# Reshaping a nanobody against a bacterial Nudix hydrolase domain

The target is a bacterial Nudix hydrolase domain-containing protein: MFTVIVKGLIVKDKKALTLKRHENQAYGAGFWELVGGKIQEGESLEEGLIREICEETGLRTTLTRLLYATTNYSSTLGSVIILVYLCQPESMAVSLSHEHMDYRWATLSQLRELIAPGIQEDLDRYGALDIDELKIP

The starting nanobody is: QVQLQESGGGLVQPGGSLRLSCAASGSISSNEVRGWYRQAPGKQRELVAAIGRRGYTAYADSVKGRFTISRDNAKNTVYLQMNSLKPEDTAVYYCTAGIEYDTDGYWGQGTQVTVSS

Structure prediction before any mutation:
């Protein structure tokens, strides 16, 4: 059985949203990551991602397109399918849940400096940040 | 059943160096991000350094330029080279393993580092 995780690269005004995991997290505390999480039984991929974005950030979003899908293996989760979507928010006003301690609307270069190493490796592998929505003319 | 075992801690004078090692036993994926956290008495645990499967790294600002994380996938071991140690580096250091989507990961038992004159 695969665990399915959906993540959003939320972009507005040439900046991408990244969240800093709260210090009280059992693993990954202090890492900067993309918003998202596990889909629930009965949800579509889109429903699950929209729900996670709203829960974690209060943002209302539409999904523009799938940027990439990949597999991984976690000794704690088993086989994992990860799907990363490009998302467009209605506003930039973030209201964090207690799972995160900070957020940033980051430029491309700031995102590459902040994002956790494993996420950066996947973003680079699939060219996910090479998109017009983040290019500065 | 993954177990992480730190070694290399100890007492050192300010300005000295230590090299921590973290060996993993059991079925740990080479795709997992490996990391080091530290916890000083009365403080919350804080991220020190992390390294991904392809060698991308992240460091806490307080250790940049002084600490270097590395990994040897053949030995399933990560290292933290700590140079120019300061008294504020005194803490128990824990190694970790997991992927970015885990809310739980694997943690070692910790190794004490004490920097004092």
């Amino acid at each position: 059985m695969f665990t399915v995780i959906v993540k959003g690269l939320i972009v507005k005004d040439k900046k991408a949203l990244t969240l800093k995991r709260h210090e009280n997290q059992a693993y990954g505390a202090g890492f900067w990551e993309l918003v998202g999480g596990k889909i629930q039984e009965g949800e579509s991929l889109e429903e699950g991602l929209i729900r996670e974005i709203c829960e974690e950030t209060g943002l209302r979003t539409t999904l523009t397109r799938l940027l990439y899908a990949t597999t991984n293996y976690s000794s704690t989760l088993g086989s994992v399918i990860i799907l990363v979507y490009l998302c467009q928010p209605e506003s930039m006003a973030v209201s964090l849940s207690h799972e995160h301690m900070d957020y940033r609307w980051a430029t491309l270069s700031q995102l590459r400096e902040l994002i956790a190493p494993g996420i950066q490796e996947d973003l680079d592998r699939y060219g996910a940040l090479d998109i017009d929505e983040l290019k500065i003319p | 059943q993954v177990q992480l075992q730190e070694s290399g801690g100890g007492l050192v004078q300010p300005g000295g160096s230590l090299r921590l090692s973290c060996a993993a036993s059991g079925s740990i994926s080479s795709n997992e991000v490996r990391g080091w956290y530290r916890q000083a008495p009365g403080k919350q645990r804080e991220l020190v350094a992390a390294i991904g499967r392809r060698g991308y790294t992240a460091y806490a600002d307080s250790v940049k330029g002084r600490f270097t994380i590395s990994r040897d996938n053949a030995k399933n071991t990560v290292y933290l080279q700590m140079n120019s140690l300061k008294p504020e580096d005194t803490a128990v250091y824990y190694c970790t393993a997991g992927i970015e989507y885990d809310t739980d990961g694997y943690w070692g038992q910790g190794t004490q580092v004490t920097v004092s004159s």

The site has a helical side, with target Pro117, Gly118 and Ile119 followed closely by the acidic Glu121 and Asp122. Target strands supply Ile5, Lys7, Arg21, Phe31, Asn72, Tyr73 and Ile82, and loops add Tyr27, Ser74 and Ser75. The nanobody starts with CDR2 against the helix and CDR3 across the strands and loops. Numbering is sequential along each chain and follows no antibody scheme.

All structures and binding changes here are computed; none is measured in the lab.

## 1. Y56S and E100D

Per the model, binding after Y56S and E100D stays about level with the start. In CDR2, Ser56 gives up the tyrosine's contacts with target Gln120 and Asp124 but hydrogen-bonds to Glu121 through its hydroxyl. In CDR3, the shorter Asp100 bonds to the backbone of target Gly118 and Ile119. Gains and losses may cancel, and the start remains the running best.

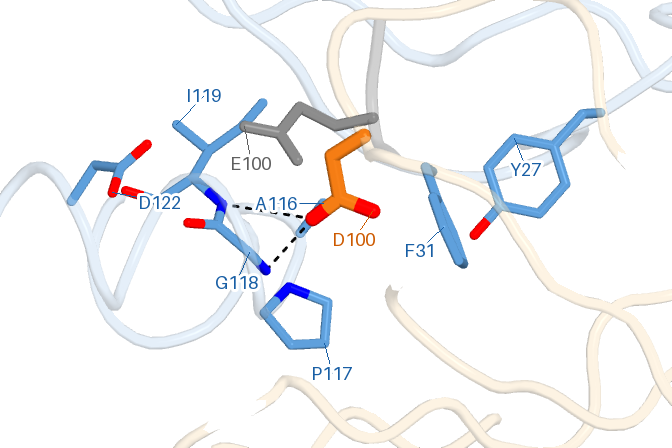
E100D, with the old side chain gray, the new one orange and target residues, including Phe31, Gly118 and Ile119, blue. In every panel, a dashed line is a polar contact in that particular model; the discussion ignores those that don't recur across predictions.

## 2. A97S and E100K

Consider A97S with E100K, a CDR3 pair that leaves predicted binding about where it was. Binder position 97 goes from grazing target Tyr27 to having no stable partner. Lys100 forms a salt bridge with target Asp122, but the nanobody shifts and loses backbone hydrogen bonds to target Arg21, Tyr27 and Glu121, plausibly offsetting that gain. Neither substitution is kept.

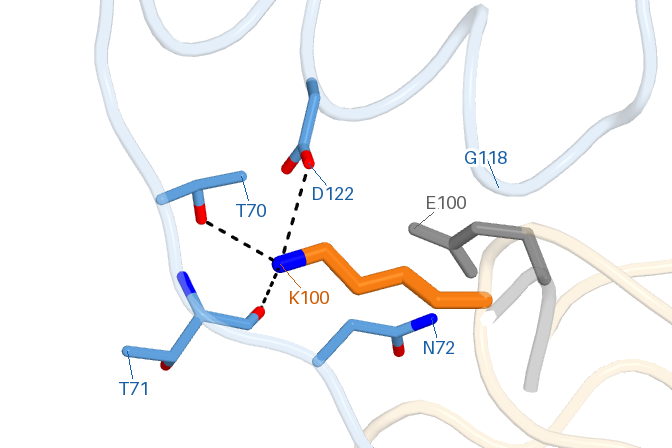
E100K near target Thr70, Asn72 and Asp122, with the old binder laid onto the new pose.

## 3. Y56N and E100K

If we introduce Y56N and E100K, we see looser predicted binding. Lys100 again pairs with target Asp122 in a shifted pose. Asn56 bonds to target Gln120 but does not replace the ring's packing along the helix, and framework Tyr37 lets go of target Ala29. Comparison with the previous mutant casts suspicion on Asn56 without isolating it. We keep the start.

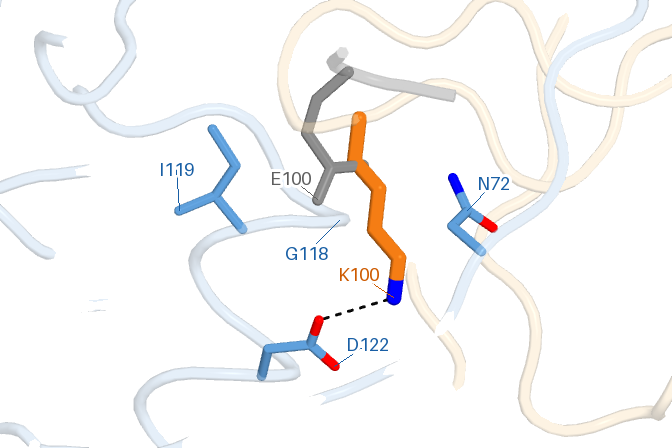
E100K beside target Asn72, Gly118, Ile119 and Asp122.

## 4. S30L and I99N

After S30L and I99N, modelled binding moves upward relative to the running best. In CDR3, Ile99 only rests against target Asn72 and Ser74, whereas Asn99 hydrogen-bonds to Asn72 and the Tyr73 backbone. An amide seems better suited to this polar strand edge. CDR1 position 30 has no lasting contact before or after, making Asn99 the likelier contributor. Both substitutions go forward.

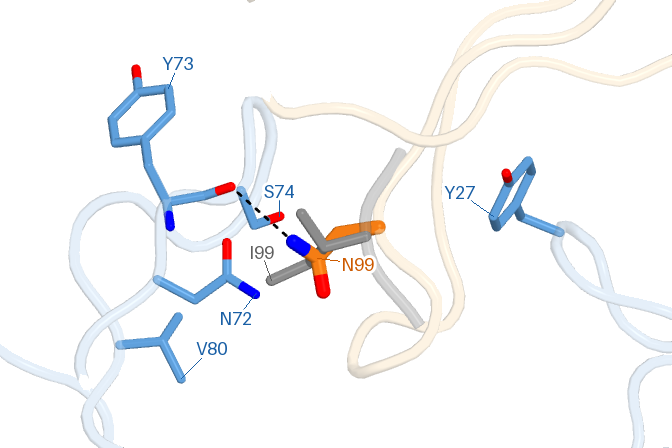
I99N beside target Asn72, Tyr73 and Ser74.

## 5. T57R and G98A

Consider T57R with G98A, which worsens predicted binding. CDR2 position 57 only brushes target Pro117 with either side chain. In CDR3, Ala98 leans on target Tyr27 but loses the backbone hydrogen bond glycine makes there. Perhaps that bond needs glycine's conformational freedom, though Arg57 may share the blame. Both are dropped.

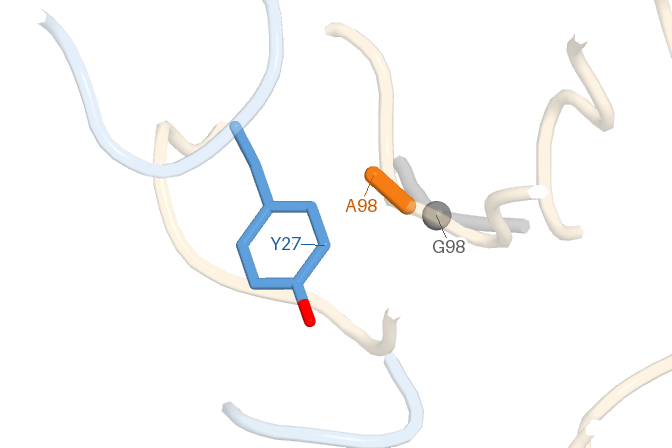
G98A next to target Tyr27.

## 6. R54L and Y56S

If we introduce R54L and Y56S into CDR2, predicted binding holds roughly steady. Leu54 preserves the arginine's packing and backbone bond to target Glu121, suggesting that the positive charge is dispensable. Ser56 again trades broad packing for a side-chain bond to that glutamate. The running best is unchanged.

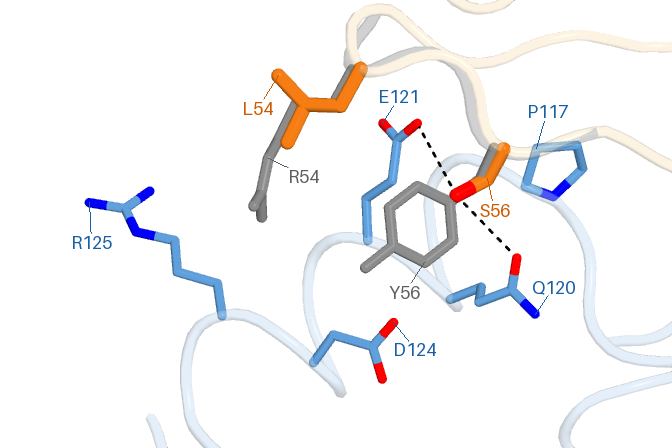
R54L and Y56S near target Pro117, Glu121, Asp124 and Arg125.

## 7. G52I and R54A

Per the model, binding after G52I and R54A falls sharply. Gly52 in CDR2 lies just within reach of target Pro117 and Glu121. Ile52 presses against them, while Ala54 loses the arginine's hold on that glutamate. The branched side chain may prop the loop away from the helix, but the two effects cannot be separated. Neither is kept.

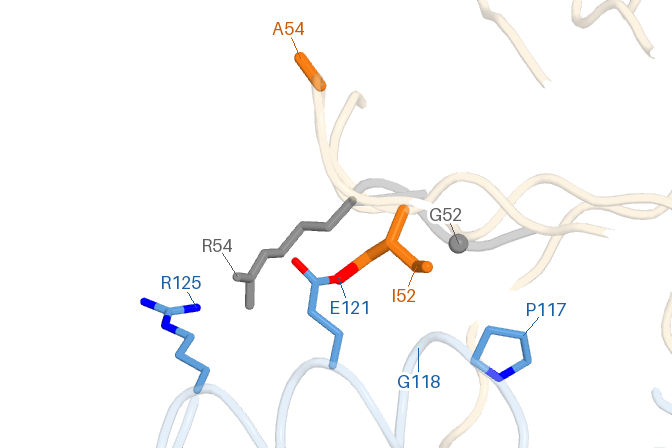
G52I and R54A near target Pro117, Gly118 and Glu121.

## 8. Y56I and Y106R

Take Y56I with Y106R, which weakens computed binding. Ile56 retains most of the helix packing but, lacking tyrosine's reach and hydroxyl, loses target Asp124. Arg106 in CDR3 stays against target Ser75 and adds a bond to its backbone. Meanwhile, binder Asn31 and Asn99 lose their bonds to target Asn72, so the cost may be spread across the interface. The mutant is set aside.

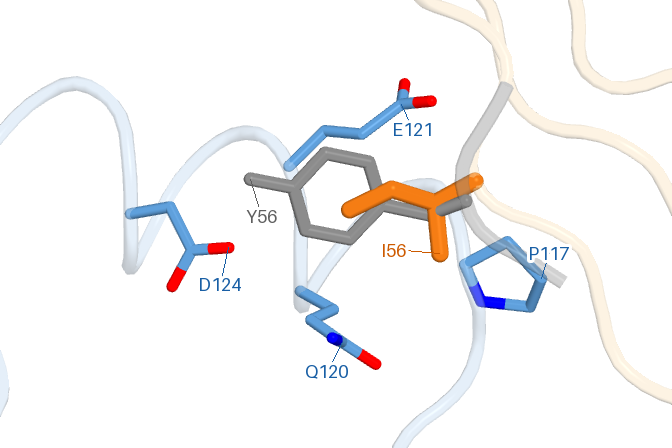
Y56I beside target Pro117, Gln120, Glu121 and Asp124.

## 9. N31F and A58I

If we introduce N31F and A58I, the prediction is tighter binding. In CDR1, binder Phe31 exchanges the asparagine's hydrogen bonds for packing against target Tyr73 and Ser75, and binder Leu30 now meets that tyrosine too. In CDR2, Ile58 spans target Pro117 and the target's own Phe31, where alanine reaches only the proline. Either change could help by burying nonpolar surface, and both join the running best.

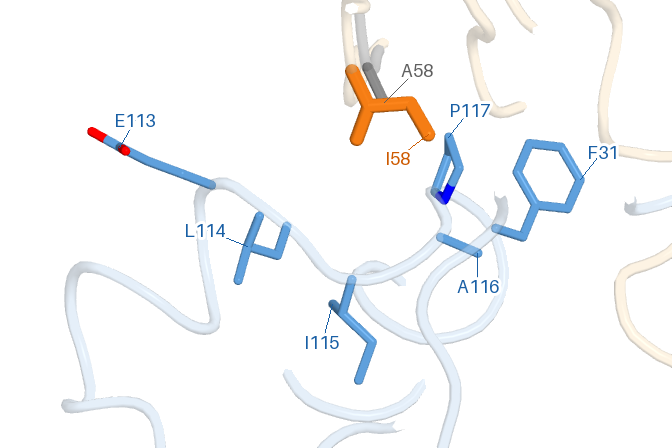
A58I near target Phe31, Leu114 and Pro117.

## 10. R53H and I58A

After R53H and I58A, modelled binding moves downward. His53 in CDR2 keeps the backbone bond to target Glu121, although binder Gly55 and Tyr56 lose theirs. Returning to Ala58 removes the contact with target Phe31, which supports a role for the larger side chain without proving it. We retain Arg53 and Ile58.

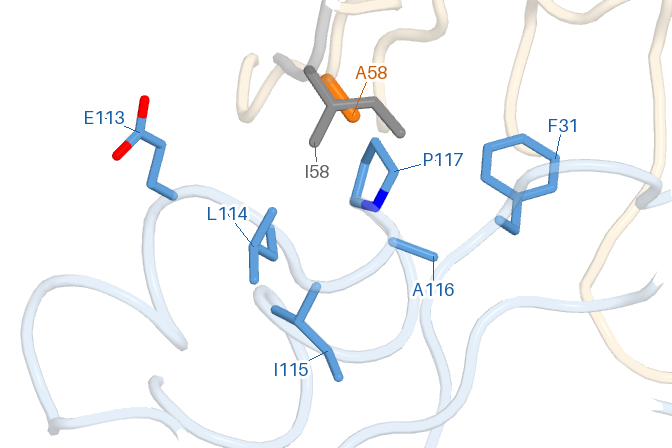
I58A near target Phe31, Leu114 and Pro117.

## 11. I51L and R54P

Consider I51L with R54P, which greatly worsens predicted binding. Leu51 loses a marginal contact with target Pro117. Pro54 has no amide hydrogen to donate and restricts the backbone, so it probably disrupts the CDR2 turn: the pose changes, and binder positions 54 and 55 lose their backbone bonds to target Glu121. Both substitutions are discarded.

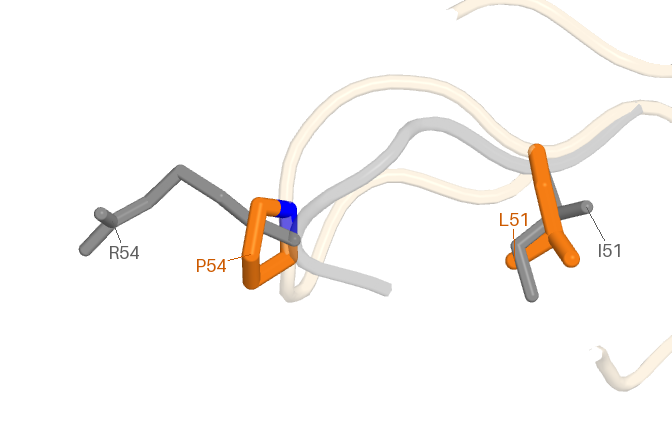
I51L and R54P, with the old binder laid onto the new pose and no target residue near enough to draw.

## 12. G52E and G105L

If we introduce G52E and G105L, we see far looser predicted binding. The model cannot place this mutant reliably, so there are no new contacts to interpret. In the running best, Gly52 lies near target Glu121, and CDR3 Gly105 bonds through its backbone to target Ser75. Charge repulsion and crowding are reasonable guesses, but no more. Both glycines stay.

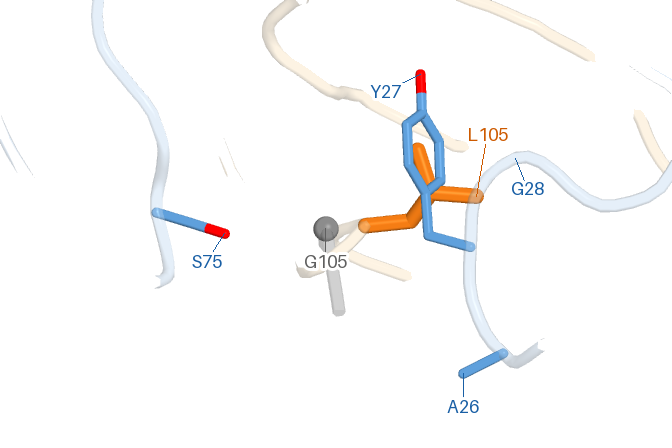
G105L laid onto the earlier design's pose, near target Ala26, Tyr27, Gly28 and Ser75.

## 13. Y56S and Y101T

Per the model, binding after Y56S and Y101T rises above the running best. In CDR3, Thr101 keeps the tyrosine's packing against target Ile5 and Ile82 and adds a bond to the target Tyr73 backbone. It no longer touches target Lys7, which now forms a salt bridge with binder Glu100. Ser56 again bonds to target Glu121. Since the earlier Ser56 mutants come out level, Thr101 is the likelier source of the gain, although the background also differs. Both are carried forward.

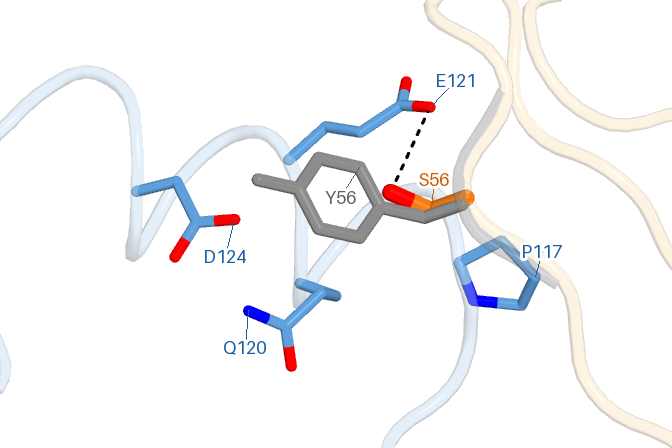
Y56S beside target Pro117, Gln120, Glu121 and Asp124.

## 14. R54A and D102Q

Take R54A with D102Q, which weakens computed binding severely. Ala54 keeps its contacts with target Glu121 this time, directing attention to CDR3. There, Asp102 lies against target Tyr27 and bonds to Arg21 and Ser75; Gln102 gives all this up and rests against target Phe31 instead. A short carboxylate appears to fit where a longer, neutral amide does not. Neither substitution is kept.

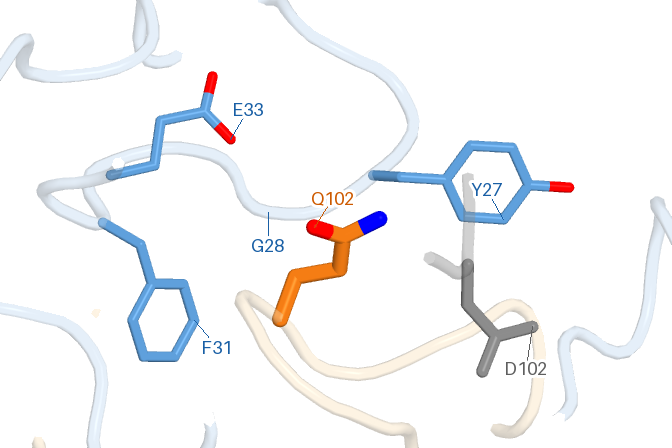
D102Q near target Tyr27, Phe31 and Glu33, with the old binder laid onto the new pose.

## 15. L30I and I58Q

If we introduce L30I and I58Q, predicted binding becomes much looser. Ile30 still touches target Tyr73, but its neighbour, binder Phe31, no longer does. Gln58 stays on target Pro117 and bonds to the Leu114 backbone while losing target Phe31. The new polar bond seems a poor exchange for the packing lost at the two sites. The running best stands.

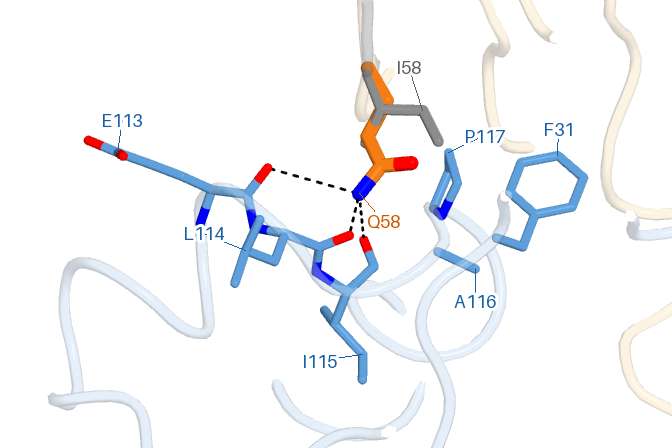
I58Q near target Phe31, Leu114 and Pro117.

## The resulting design

The overall best is mutant 13, which carries S30L, N31F, Y56S, A58I, I99N and Y101T. It is predicted to bind far better than the start, with a confidently modelled interface.

Its sequence is: QVQLQESGGGLVQPGGSLRLSCAASGSISLFEVRGWYRQAPGKQRELVAAIGRRGSTIYADSVKGRFTISRDNAKNTVYLQMNSLKPEDTAVYYCTAGNETDTDGYWGQGTQVTVSS

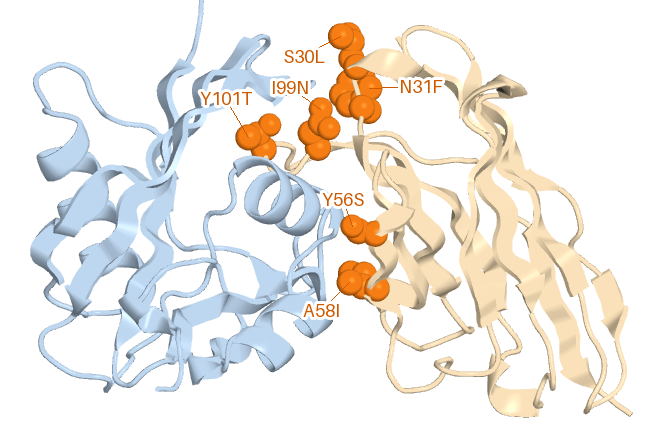
The whole final complex, with the target pale blue, the binder pale orange and side chains that differ from the start as orange spheres.

## What this target wants from a binder

Because every mutant pairs two substitutions, preferences at single positions are inferences.

On the helical side, the predictions favor a CDR2 turn whose backbone, from binder positions 53 to 56, holds target Glu121. Glycine at 52 seems to leave room for this, while leucine at 54 and serine at 56 are tolerated. Binder position 58 does best with a hydrophobic side chain, isoleucine here, that joins Ala50 in covering target Phe31 and Pro117.

Across the strands and loops, they favor binder Leu30 and Phe31 against the target's Tyr73, with the small polar Asn99 and Thr101 bonding to its backbone. Acidic binder residues complete the set, Glu100 pairing with target Lys7 and Asp102 bonding to target Ser75. Framework Tyr37, Leu47 and Trp107 support the interface but are untested.

The predictions argue against bulk at binder glycines 52, 98 and 105, proline at 54, alanine or glutamine at 58, and glutamine at 102. Asparagine and isoleucine at 56 are also suspect. They give little reason to add a salt bridge or hydrogen bond if it displaces the backbone bonds to target Glu121 or the packing against target Phe31.